The target is a bacterial NUDIX hydrolase.

Target sequence: MPALYSFVALTFCIDASKRVLLVQESKPDCRGRYYVPAGRGETGEDPLRLAWRVTLEKTGLEVDPFGIVGIEHNPPIGQYPGQLRVFVVAQALDGLPKRTEDEHSMGAVWVPHEDVRGLKLRSEDFLPWLDDLIQGTQPLLPAAFWRTLGGPR

Starting minibinder sequence: SRRERMERIREEIYNLVYEFFRLQVELNASSDPEERERLKARIEETLKKIKKKVEEYAKLEALDGKTRQSRLLKKLLEFLIALAADLD

Folding the sequences together gives this model.
Amino acid sequence: MPALYSFVALTFCIDASKRVLLVQESKPDCRGRYYVPAGRGETGEDPLRLAWRVTLEKTGLEVDPFGIVGIEHNPPIGQYPGQLRVFVVAQALDGLPKRTEDEHSMGAVWVPHEDVRGLKLRSEDFLPWLDDLIQGTQPLLPAAFWRTLGGPR
Amino acid sequence: SRRERMERIREEIYNLVYEFFRLQVELNASSDPEERERLKARIEETLKKIKKKVEEYAKLEALDGKTRQSRLLKKLLEFLIALAADLD
């Protein structure tokens, strides 16, 4: 049987003060915990489009995704499908992030990158990628490296 | 057309941004002082090229009465400058 997979985009938005855009999660199992803007792709959705969409939904900020930081492969385990996790870097346009709760999040905030580890995080899995990006030890793949055939760009 | 020029300039800016990250990785992997100085000089040159192209893009966008994309590109440049400042 072929393995079933979903894919997720995780978005690093970092400003010139090296603050990172974080979402305060609203789902019951992680409510109040912080994470990067992230979400599961819809059928045919390009990961950069996904990064744009989930960041807008969860933070209220429109972003310009401009590169791919890395890709993680989580293989299937038992009945749980596998997951491809695409880490995208983007620049945020002007504006204040969402400050009130809706169906997507409790809101979003800019956090100095040094303070991220002091927050109650949904998961720490993004931290190695974030550290490498900030420290300049991570090459960046062009956005055009990923091509979604037949889909919108 | 003006739109085609603007898109070409934007594409050139992103190619320089990718080069900036490549040079940073090379610098962080180098222990040779002469190589490190050459790489720092290339990073500074790359940032100057990005700045010049962002200014060119902004002039063209302003002819359309718009500033949105130029403001985004300027924020990107400011971020790269902040990353480069940590190379000292």

Every structure and binding outcome here is a prediction, with no affinity experiment behind it.

## Design 1: position 86

Asp86, in the binder's third helix, forms a salt bridge with the target's Lys18. Should Asp86→Ser be considered a downgrade from the starting design?

Yes, a predicted downgrade. Serine still hydrogen-bonds to Lys18, but a neutral hydroxyl probably cannot replace the attraction between opposite charges. Asp86 stays.

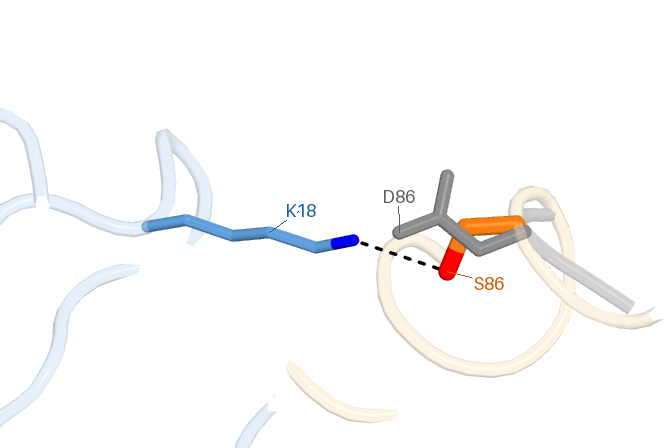
Asp86→Ser beside the target's Lys18, with the old side chain gray, the new one orange and target residues blue. Throughout, dashed lines are the polar contacts of just the one model drawn; some don't hold up in repeat predictions, and the text doesn't count them.

## Design 2: position 25

Val25, in the binder's first helix, rests against the target's Thr137, Gln138 and Pro139. Does Val25→Ile bind more tightly or more loosely than the working design, still the starting sequence?

More loosely, by prediction. Isoleucine meets the same residues, but binder Phe21 loses target Leu133, and binder Asn28 loses its hydrogen bond to the Gln135 backbone. The extra carbon may nudge the helix away from this loop. Val25 stays.

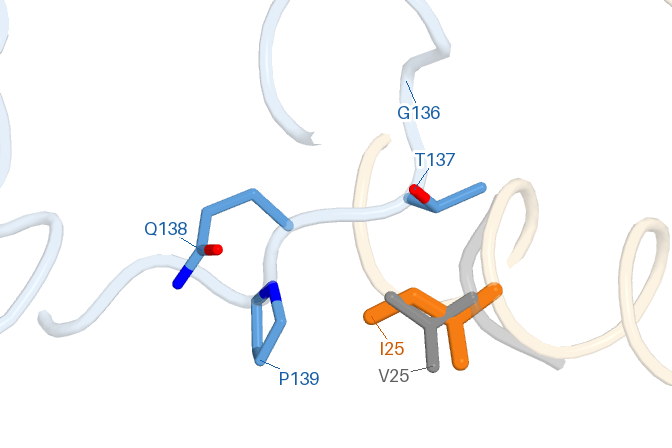
Val25→Ile with target residues Gly136 to Pro139.

## Design 3: positions 27, 68 and 72

Binder Leu27 has no lasting target contact. In the third helix, Arg68 pairs with target Glu62 and touches Leu93, while Leu72 lies against Asp64 and Leu93. How would you characterise the effect of Leu27→Ala + Arg68→Lys + Leu72→Arg?

Neutral: predicted binding is about the same. Ala27 stays clear of the target, Lys68 preserves arginine's contacts, and Arg72 keeps leucine's while adding a salt bridge to Glu62. A second positive partner for one glutamate may offer little. None is kept.

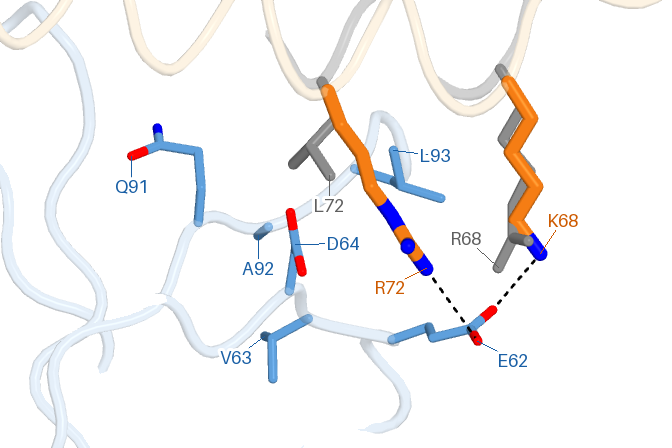
Leu72→Arg + Arg68→Lys near the target's Glu62, Asp64 and Leu93.

## Design 4: positions 76, 78 and 79

In the binder's third helix, Leu76 contacts target Phe66 and Gln91, Glu78 grazes Ala16, and Phe79 covers Ile14. Imagine a version differing only by Leu76→Met + Glu78→Lys + Phe79→Arg. How would its affinity compare?

Far lower predicted affinity. The model cannot place this binder reliably, so its contacts are unknown. A charged arginine against the target's nonpolar Ile14 is a plausible problem, though no mutation is tested alone. All are dropped.

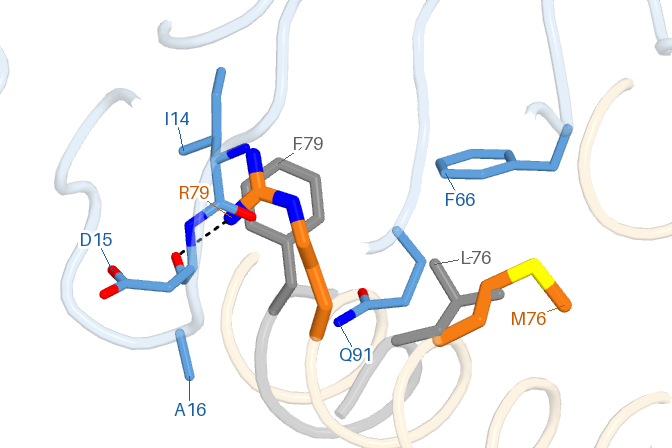
Phe79→Arg + Leu76→Met with the target's Ile14, Ala16, Phe66 and Gln91.

## Design 5: position 24

Gln24, in the binder's first helix, leans on target Gly136. Would Gln24→Arg be a downgrade from the working design?

No, a predicted upgrade. Arginine keeps that contact and hydrogen-bonds to the backbone of Leu133 and Ile134. These lie near the end of a target helix, where exposed carbonyl oxygens likely suit a long, positive hydrogen-bond donor. This becomes the working design.

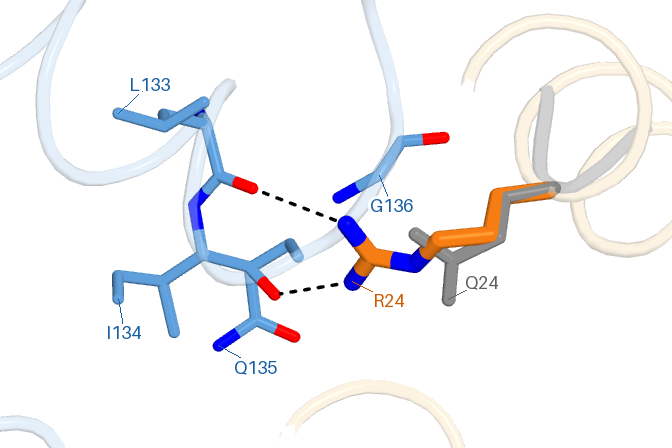
Gln24→Arg with target residues Leu133 to Gly136.

## Design 6: positions 18, 24 and 71

Binder Tyr18 hydrogen-bonds to the target's Phe66 backbone and lies against Leu140 and Pro142. Arg24 bonds to the Leu133 and Ile134 backbone, and Arg71 brushes Leu93. Does Tyr18→Gln + Arg24→Leu + Arg71→Lys bind more tightly or more loosely?

More loosely, the prediction says. Gln18 still touches Leu140 and Pro142, and Leu24 touches Gly136, but the backbone hydrogen bonds at both positions vanish, which probably explains the decline. Lys71 has no stable contact. The working design stands.

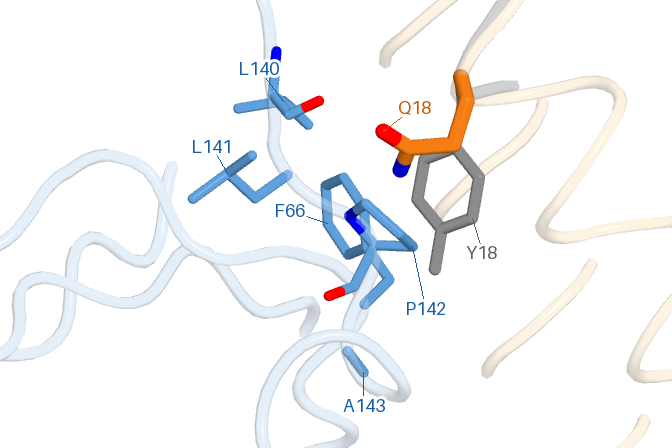
Tyr18→Gln near the target's Phe66, Leu140 and Pro142.

## Design 7: positions 14, 15 and 24

In the binder's first helix, Tyr14 hydrogen-bonds to target Asp64 and touches Phe66, Asn15 has no regular partner, and Arg24 holds the Leu133 and Ile134 backbone. What is the effect of Tyr14→Lys + Asn15→Gln + Arg24→Gln?

Strongly unfavourable: predicted binding suffers badly. Neither Lys14 nor Gln15 engages the target, and Gln24 only skims Gly136. Undoing the arginine's gain while removing a nonpolar partner from Phe66 likely weakens two sites at once. None is kept.

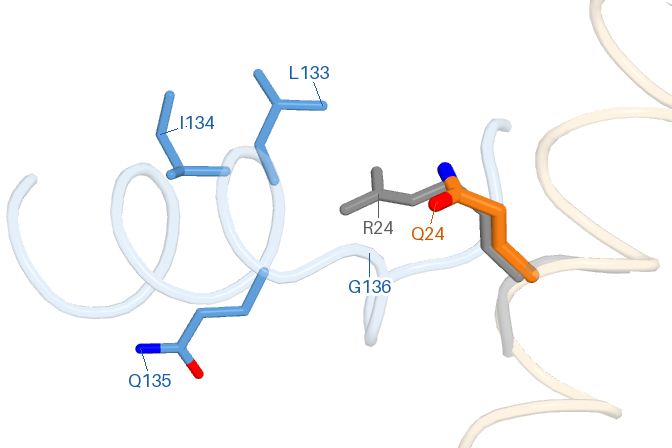
Arg24→Gln with target residues Leu133 to Gly136.

## Design 8: positions 14, 18 and 25

Binder Tyr14 contacts target Asp64 and Phe66; Tyr18 contacts Phe66, Leu140 and Pro142; Val25 meets the Thr137 to Pro139 loop. How would affinity compare with only Tyr14→Ile + Tyr18→Lys + Val25→Phe changed?

It is predicted to be much lower. Ile14 makes no consistent contact and Lys18 retains only Pro142. Phe25 still meets the loop, but binder Val17, Phe21 and Arg24 each lose a contact. Its bulk, together with the loss of Tyr18, may unseat the first helix. All are discarded.

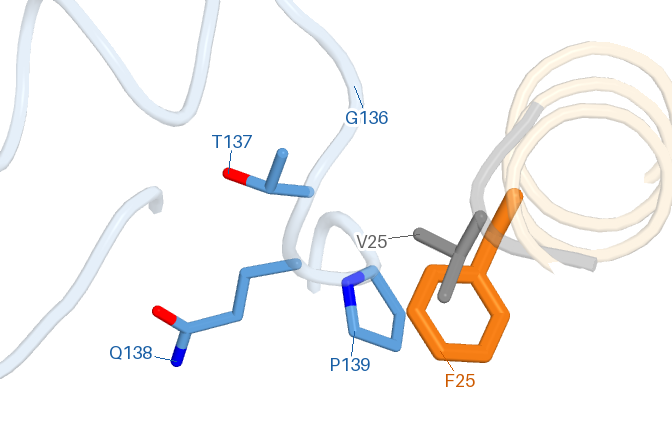
Val25→Phe with target residues Gly136 to Pro139.

## Design 9: positions 14, 17 and 79

Binder Tyr14 and Val17 both touch target Phe66, with Tyr14 also bonding to Asp64, while Phe79 rests on the target's Ile14. Is Tyr14→Ile + Val17→Ala + Phe79→Val a downgrade?

No, it is modelled as an upgrade. The binder's new Ile14 touches Phe66 without the Asp64 bond, Ala17 loses contact, and Val79 reaches target Ile14 and Asp15. Binder Leu72 and Lys75 gain contact with Gln91. Smaller nonpolar side chains may let the helices settle closer, though the credit cannot be divided. All three join the working design.

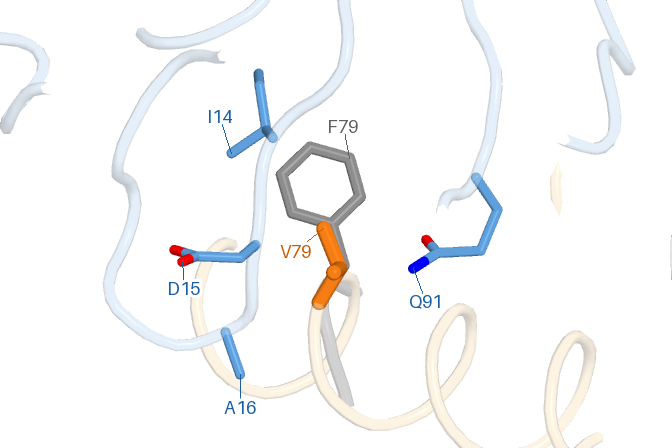
Phe79→Val near the target's Ile14, Asp15, Ala16 and Gln91.

## Design 10: positions 22, 27 and 72

Binder Arg22 grazes target Pro139, Leu27 is out of contact, and Leu72 touches Asp64, Gln91, Ala92 and Leu93. Does Arg22→Ala + Leu27→Val + Leu72→Ala bind more tightly or more loosely?

More tightly, by prediction. Ala22 still grazes Pro139, Val27 remains uninvolved, Ala72 keeps only Leu93, and binder Lys75 loses Gln91. The contacts do not explain the gain, although alanine's preference for helices might help. This becomes the working design.

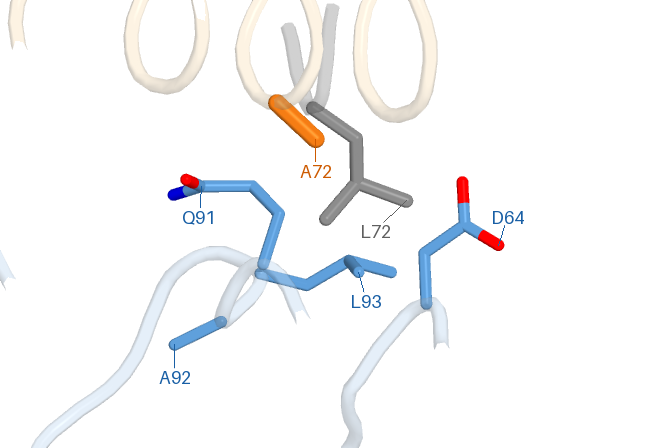
Leu72→Ala with the target's Asp64, Gln91, Ala92 and Leu93.

## Design 11: positions 18, 24 and 76

Binder Tyr18 now hydrogen-bonds to the backbone of target Phe66 and Ala143, Arg24 to that of Leu133 and Ile134, and Leu76 touches Phe66 and Gln91. How would you describe the effect of Tyr18→Phe + Arg24→Pro + Leu76→Val?

Very unfavourable: predicted binding falls sharply, and no dependable bound arrangement emerges. Phenylalanine lacks tyrosine's hydroxyl, proline tends to disrupt helices, and valine has less reach than leucine, so any could contribute. None is kept.

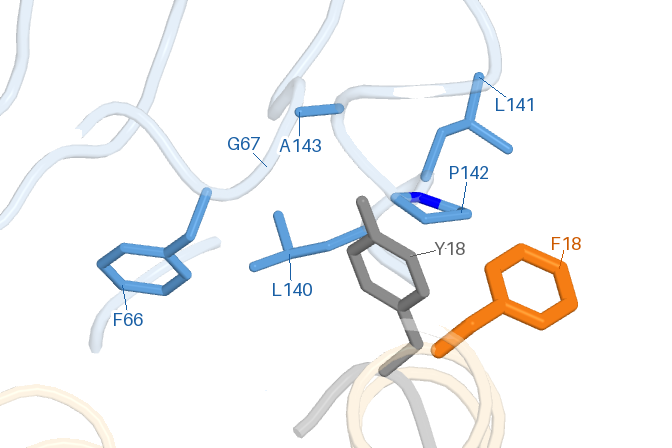
Tyr18→Phe with the target's Phe66, Leu140, Pro142 and Ala143.

## Design 12: position 21

Phe21, in the binder's first helix, sits against target Leu133 and Leu140. Suppose Phe21→Tyr is the only change. How would affinity compare?

Predicted affinity is roughly unchanged. Tyrosine touches both leucines, and binder Tyr18 gains a contact with Phe66. The shared ring seems to do the work, as the added hydroxyl finds no hydrogen-bond partner on the target. Phe21 stays.

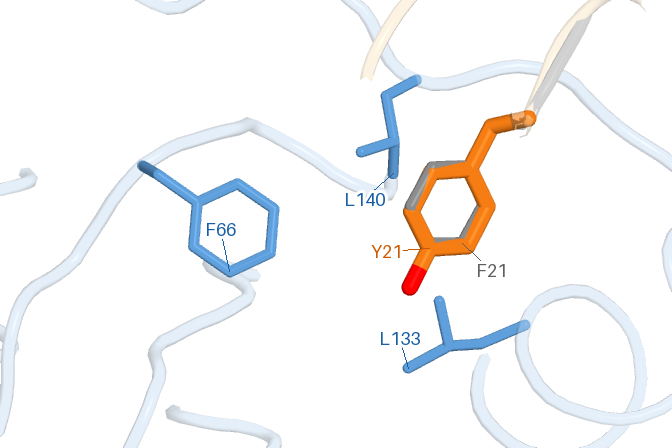
Phe21→Tyr with the target's Phe66, Leu133 and Leu140.

## Design 13: positions 10, 18 and 24

Binder Arg10 forms a salt bridge with target Asp64, while Tyr18 and Arg24 hydrogen-bond to the target's backbone. Should Arg10→Leu + Tyr18→Phe + Arg24→Leu count as a downgrade?

Yes, a large predicted downgrade. Leu10 loses contact, Phe18 lies against Phe66, Gly67 and Leu140 to Pro142, and Leu24 keeps only Gly136. Binder Gln69 picks up a hydrogen bond to Asp64, but this and the ring's wider contact apparently cannot replace the lost polar anchors. The working design stands.

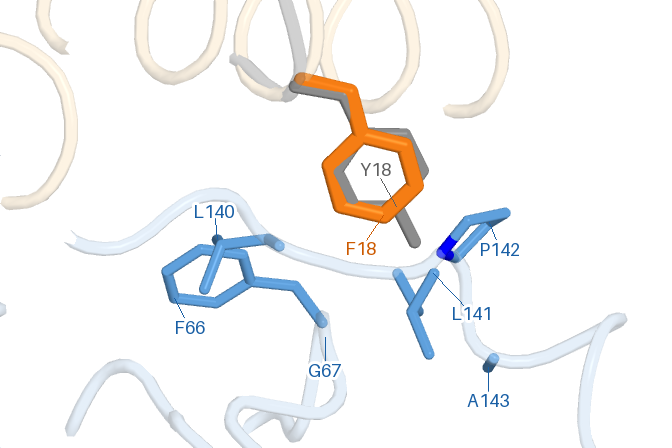
Tyr18→Phe with the target's Phe66, Gly67 and Leu140 to Ala143.

## Design 14: positions 18, 22 and 72

Binder Tyr18 links the backbone of target Phe66 and Ala143 while touching Leu140 and Pro142. Ala22 skims Pro139, and Ala72 meets Leu93. Does Tyr18→Trp + Ala22→Ile + Ala72→Ser bind more tightly or more loosely?

Far more loosely, as modelled. Trp18 trades tyrosine's hydrogen bonds for one to the Leu140 backbone and touches Leu141 and Pro142. Ile22 and Ser72 keep the alanines' contacts, so suspicion falls on the larger ring, though it is not tested alone. All are dropped.

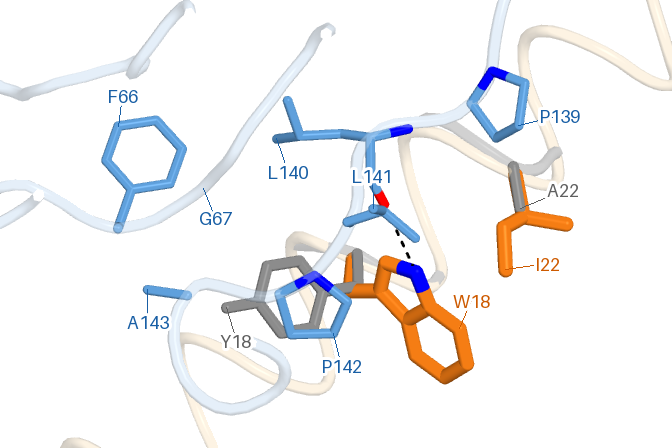
Tyr18→Trp + Ala22→Ile near the target's Phe66 and Pro139 to Ala143.

## Design 15: positions 28, 72 and 75

Binder Asn28 hydrogen-bonds to the backbone of target Gln135 and Gly136, Ala72 touches Leu93, and Lys75 pairs with Asp94. What does Asn28→Thr + Ala72→Asn + Lys75→Leu do to binding?

Predicted binding suffers. Thr28 bonds only to Gly136, Asn72 still meets Leu93, and Leu75 gives up the salt bridge. Binder Arg68 loses target Leu93, and Val79 loses target Ile14. Several small losses may add up. None is kept.

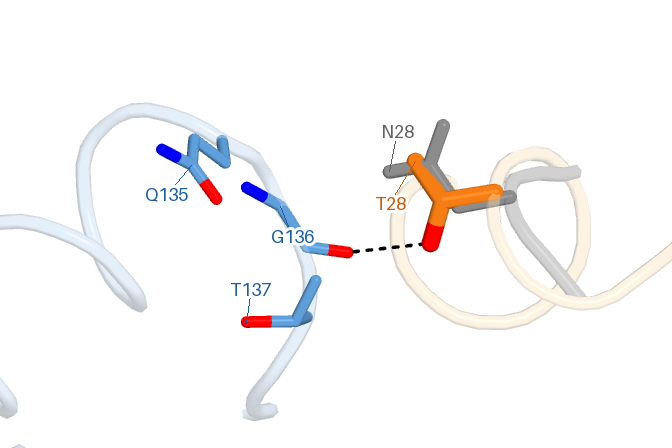
Asn28→Thr with the target's Gln135, Gly136 and Thr137.

## Design 16: position 75

Lys75, in the binder's third helix, forms a salt bridge with target Asp94. Imagine changing only Lys75→Arg. How would affinity compare?

Predicted affinity is comparable. Arginine keeps the bridge and also rests against Asp94, apparently filling the same role. Lys75 stays.

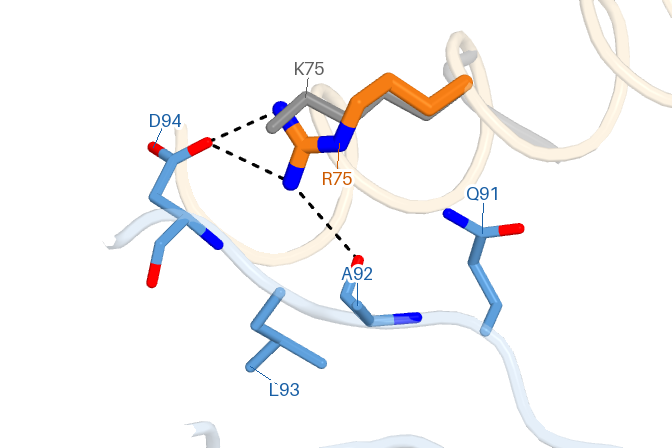
Lys75→Arg with target residues Gln91 to Asp94.

## Design 17: position 71

Binder Arg71 also forms a salt bridge with target Asp94 in the working design. Would Arg71→Asn be a downgrade?

No, essentially a lateral move in the prediction. Asparagine hydrogen-bonds to Asp94, and binder Arg68 gains contact with Glu62. With Lys75 nearby, this charge may be dispensable. Arg71 stays.

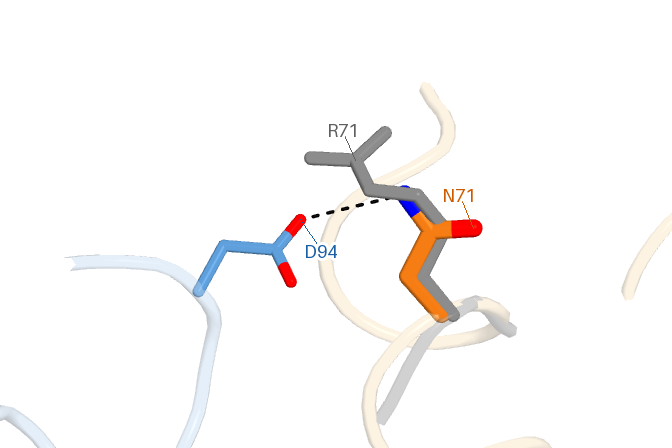
Arg71→Asn beside the target's Asp94.

## Design 18: position 75

Binder Lys75 pairs with the target's Asp94. Does Lys75→Gln bind more tightly or more loosely?

Neither; it is predicted to bind about as well. Glutamine loses the bridge and only brushes Gln91, while binder Ala82 loses target Ala16. The bridge seems to add little, perhaps because Arg71 remains, so its loss alone probably does not explain design 15. Lys75 stays.

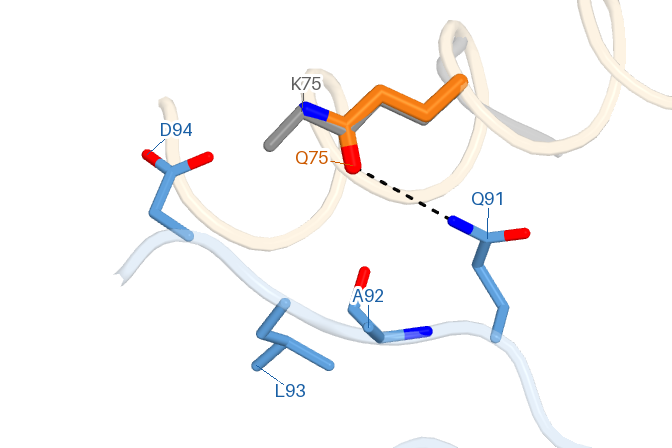
Lys75→Gln with target residues Gln91 to Asp94.

## What the predictions favor

The best is design 10, predicted to bind far better than the start, with a confidently modelled interface. It carries Tyr14→Ile + Val17→Ala + Arg22→Ala + Gln24→Arg + Leu27→Val + Leu72→Ala + Phe79→Val.

Final sequence: SRRERMERIREEIINLAYEFFALRVEVNASSDPEERERLKARIEETLKKIKKKVEEYAKLEALDGKTRQSRALKKLLEVLIALAADLD

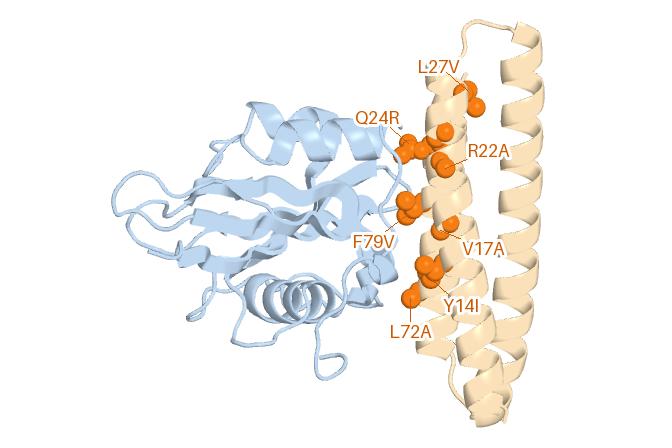
The final complex, with the target pale blue, the binder pale orange and side chains that differ from the start as orange spheres.

On the binder's first helix, the predictions favor hydrogen bonds to the target's backbone. Arg24, reaching Leu133 and Ile134, is the one gain traced to a single mutation. Tyr18 links Phe66 and Ala143, and every design replacing it fares worse, though always with other mutations present. Asn28 and the Arg10 salt bridge to target Asp64 look worth keeping on weaker evidence.

For nonpolar contacts, they favor fit over bulk: Phe or Tyr at binder position 21 against the target's leucines, Val25 against its Thr137 to Pro139 loop, and Ile14 and Leu76 against its Phe66. On the third helix, the compact Ala72 and Val79 arrive in improved combinations.

Among charges, they favor binder Asp86 opposite target Lys18, whereas either Arg71 or Lys75 can individually become a neutral polar residue. They disfavor enlarging Val25, removing the backbone hydrogen bonds and, more tentatively, placing positive charges at binder positions 14 and 79 or proline within the first helix.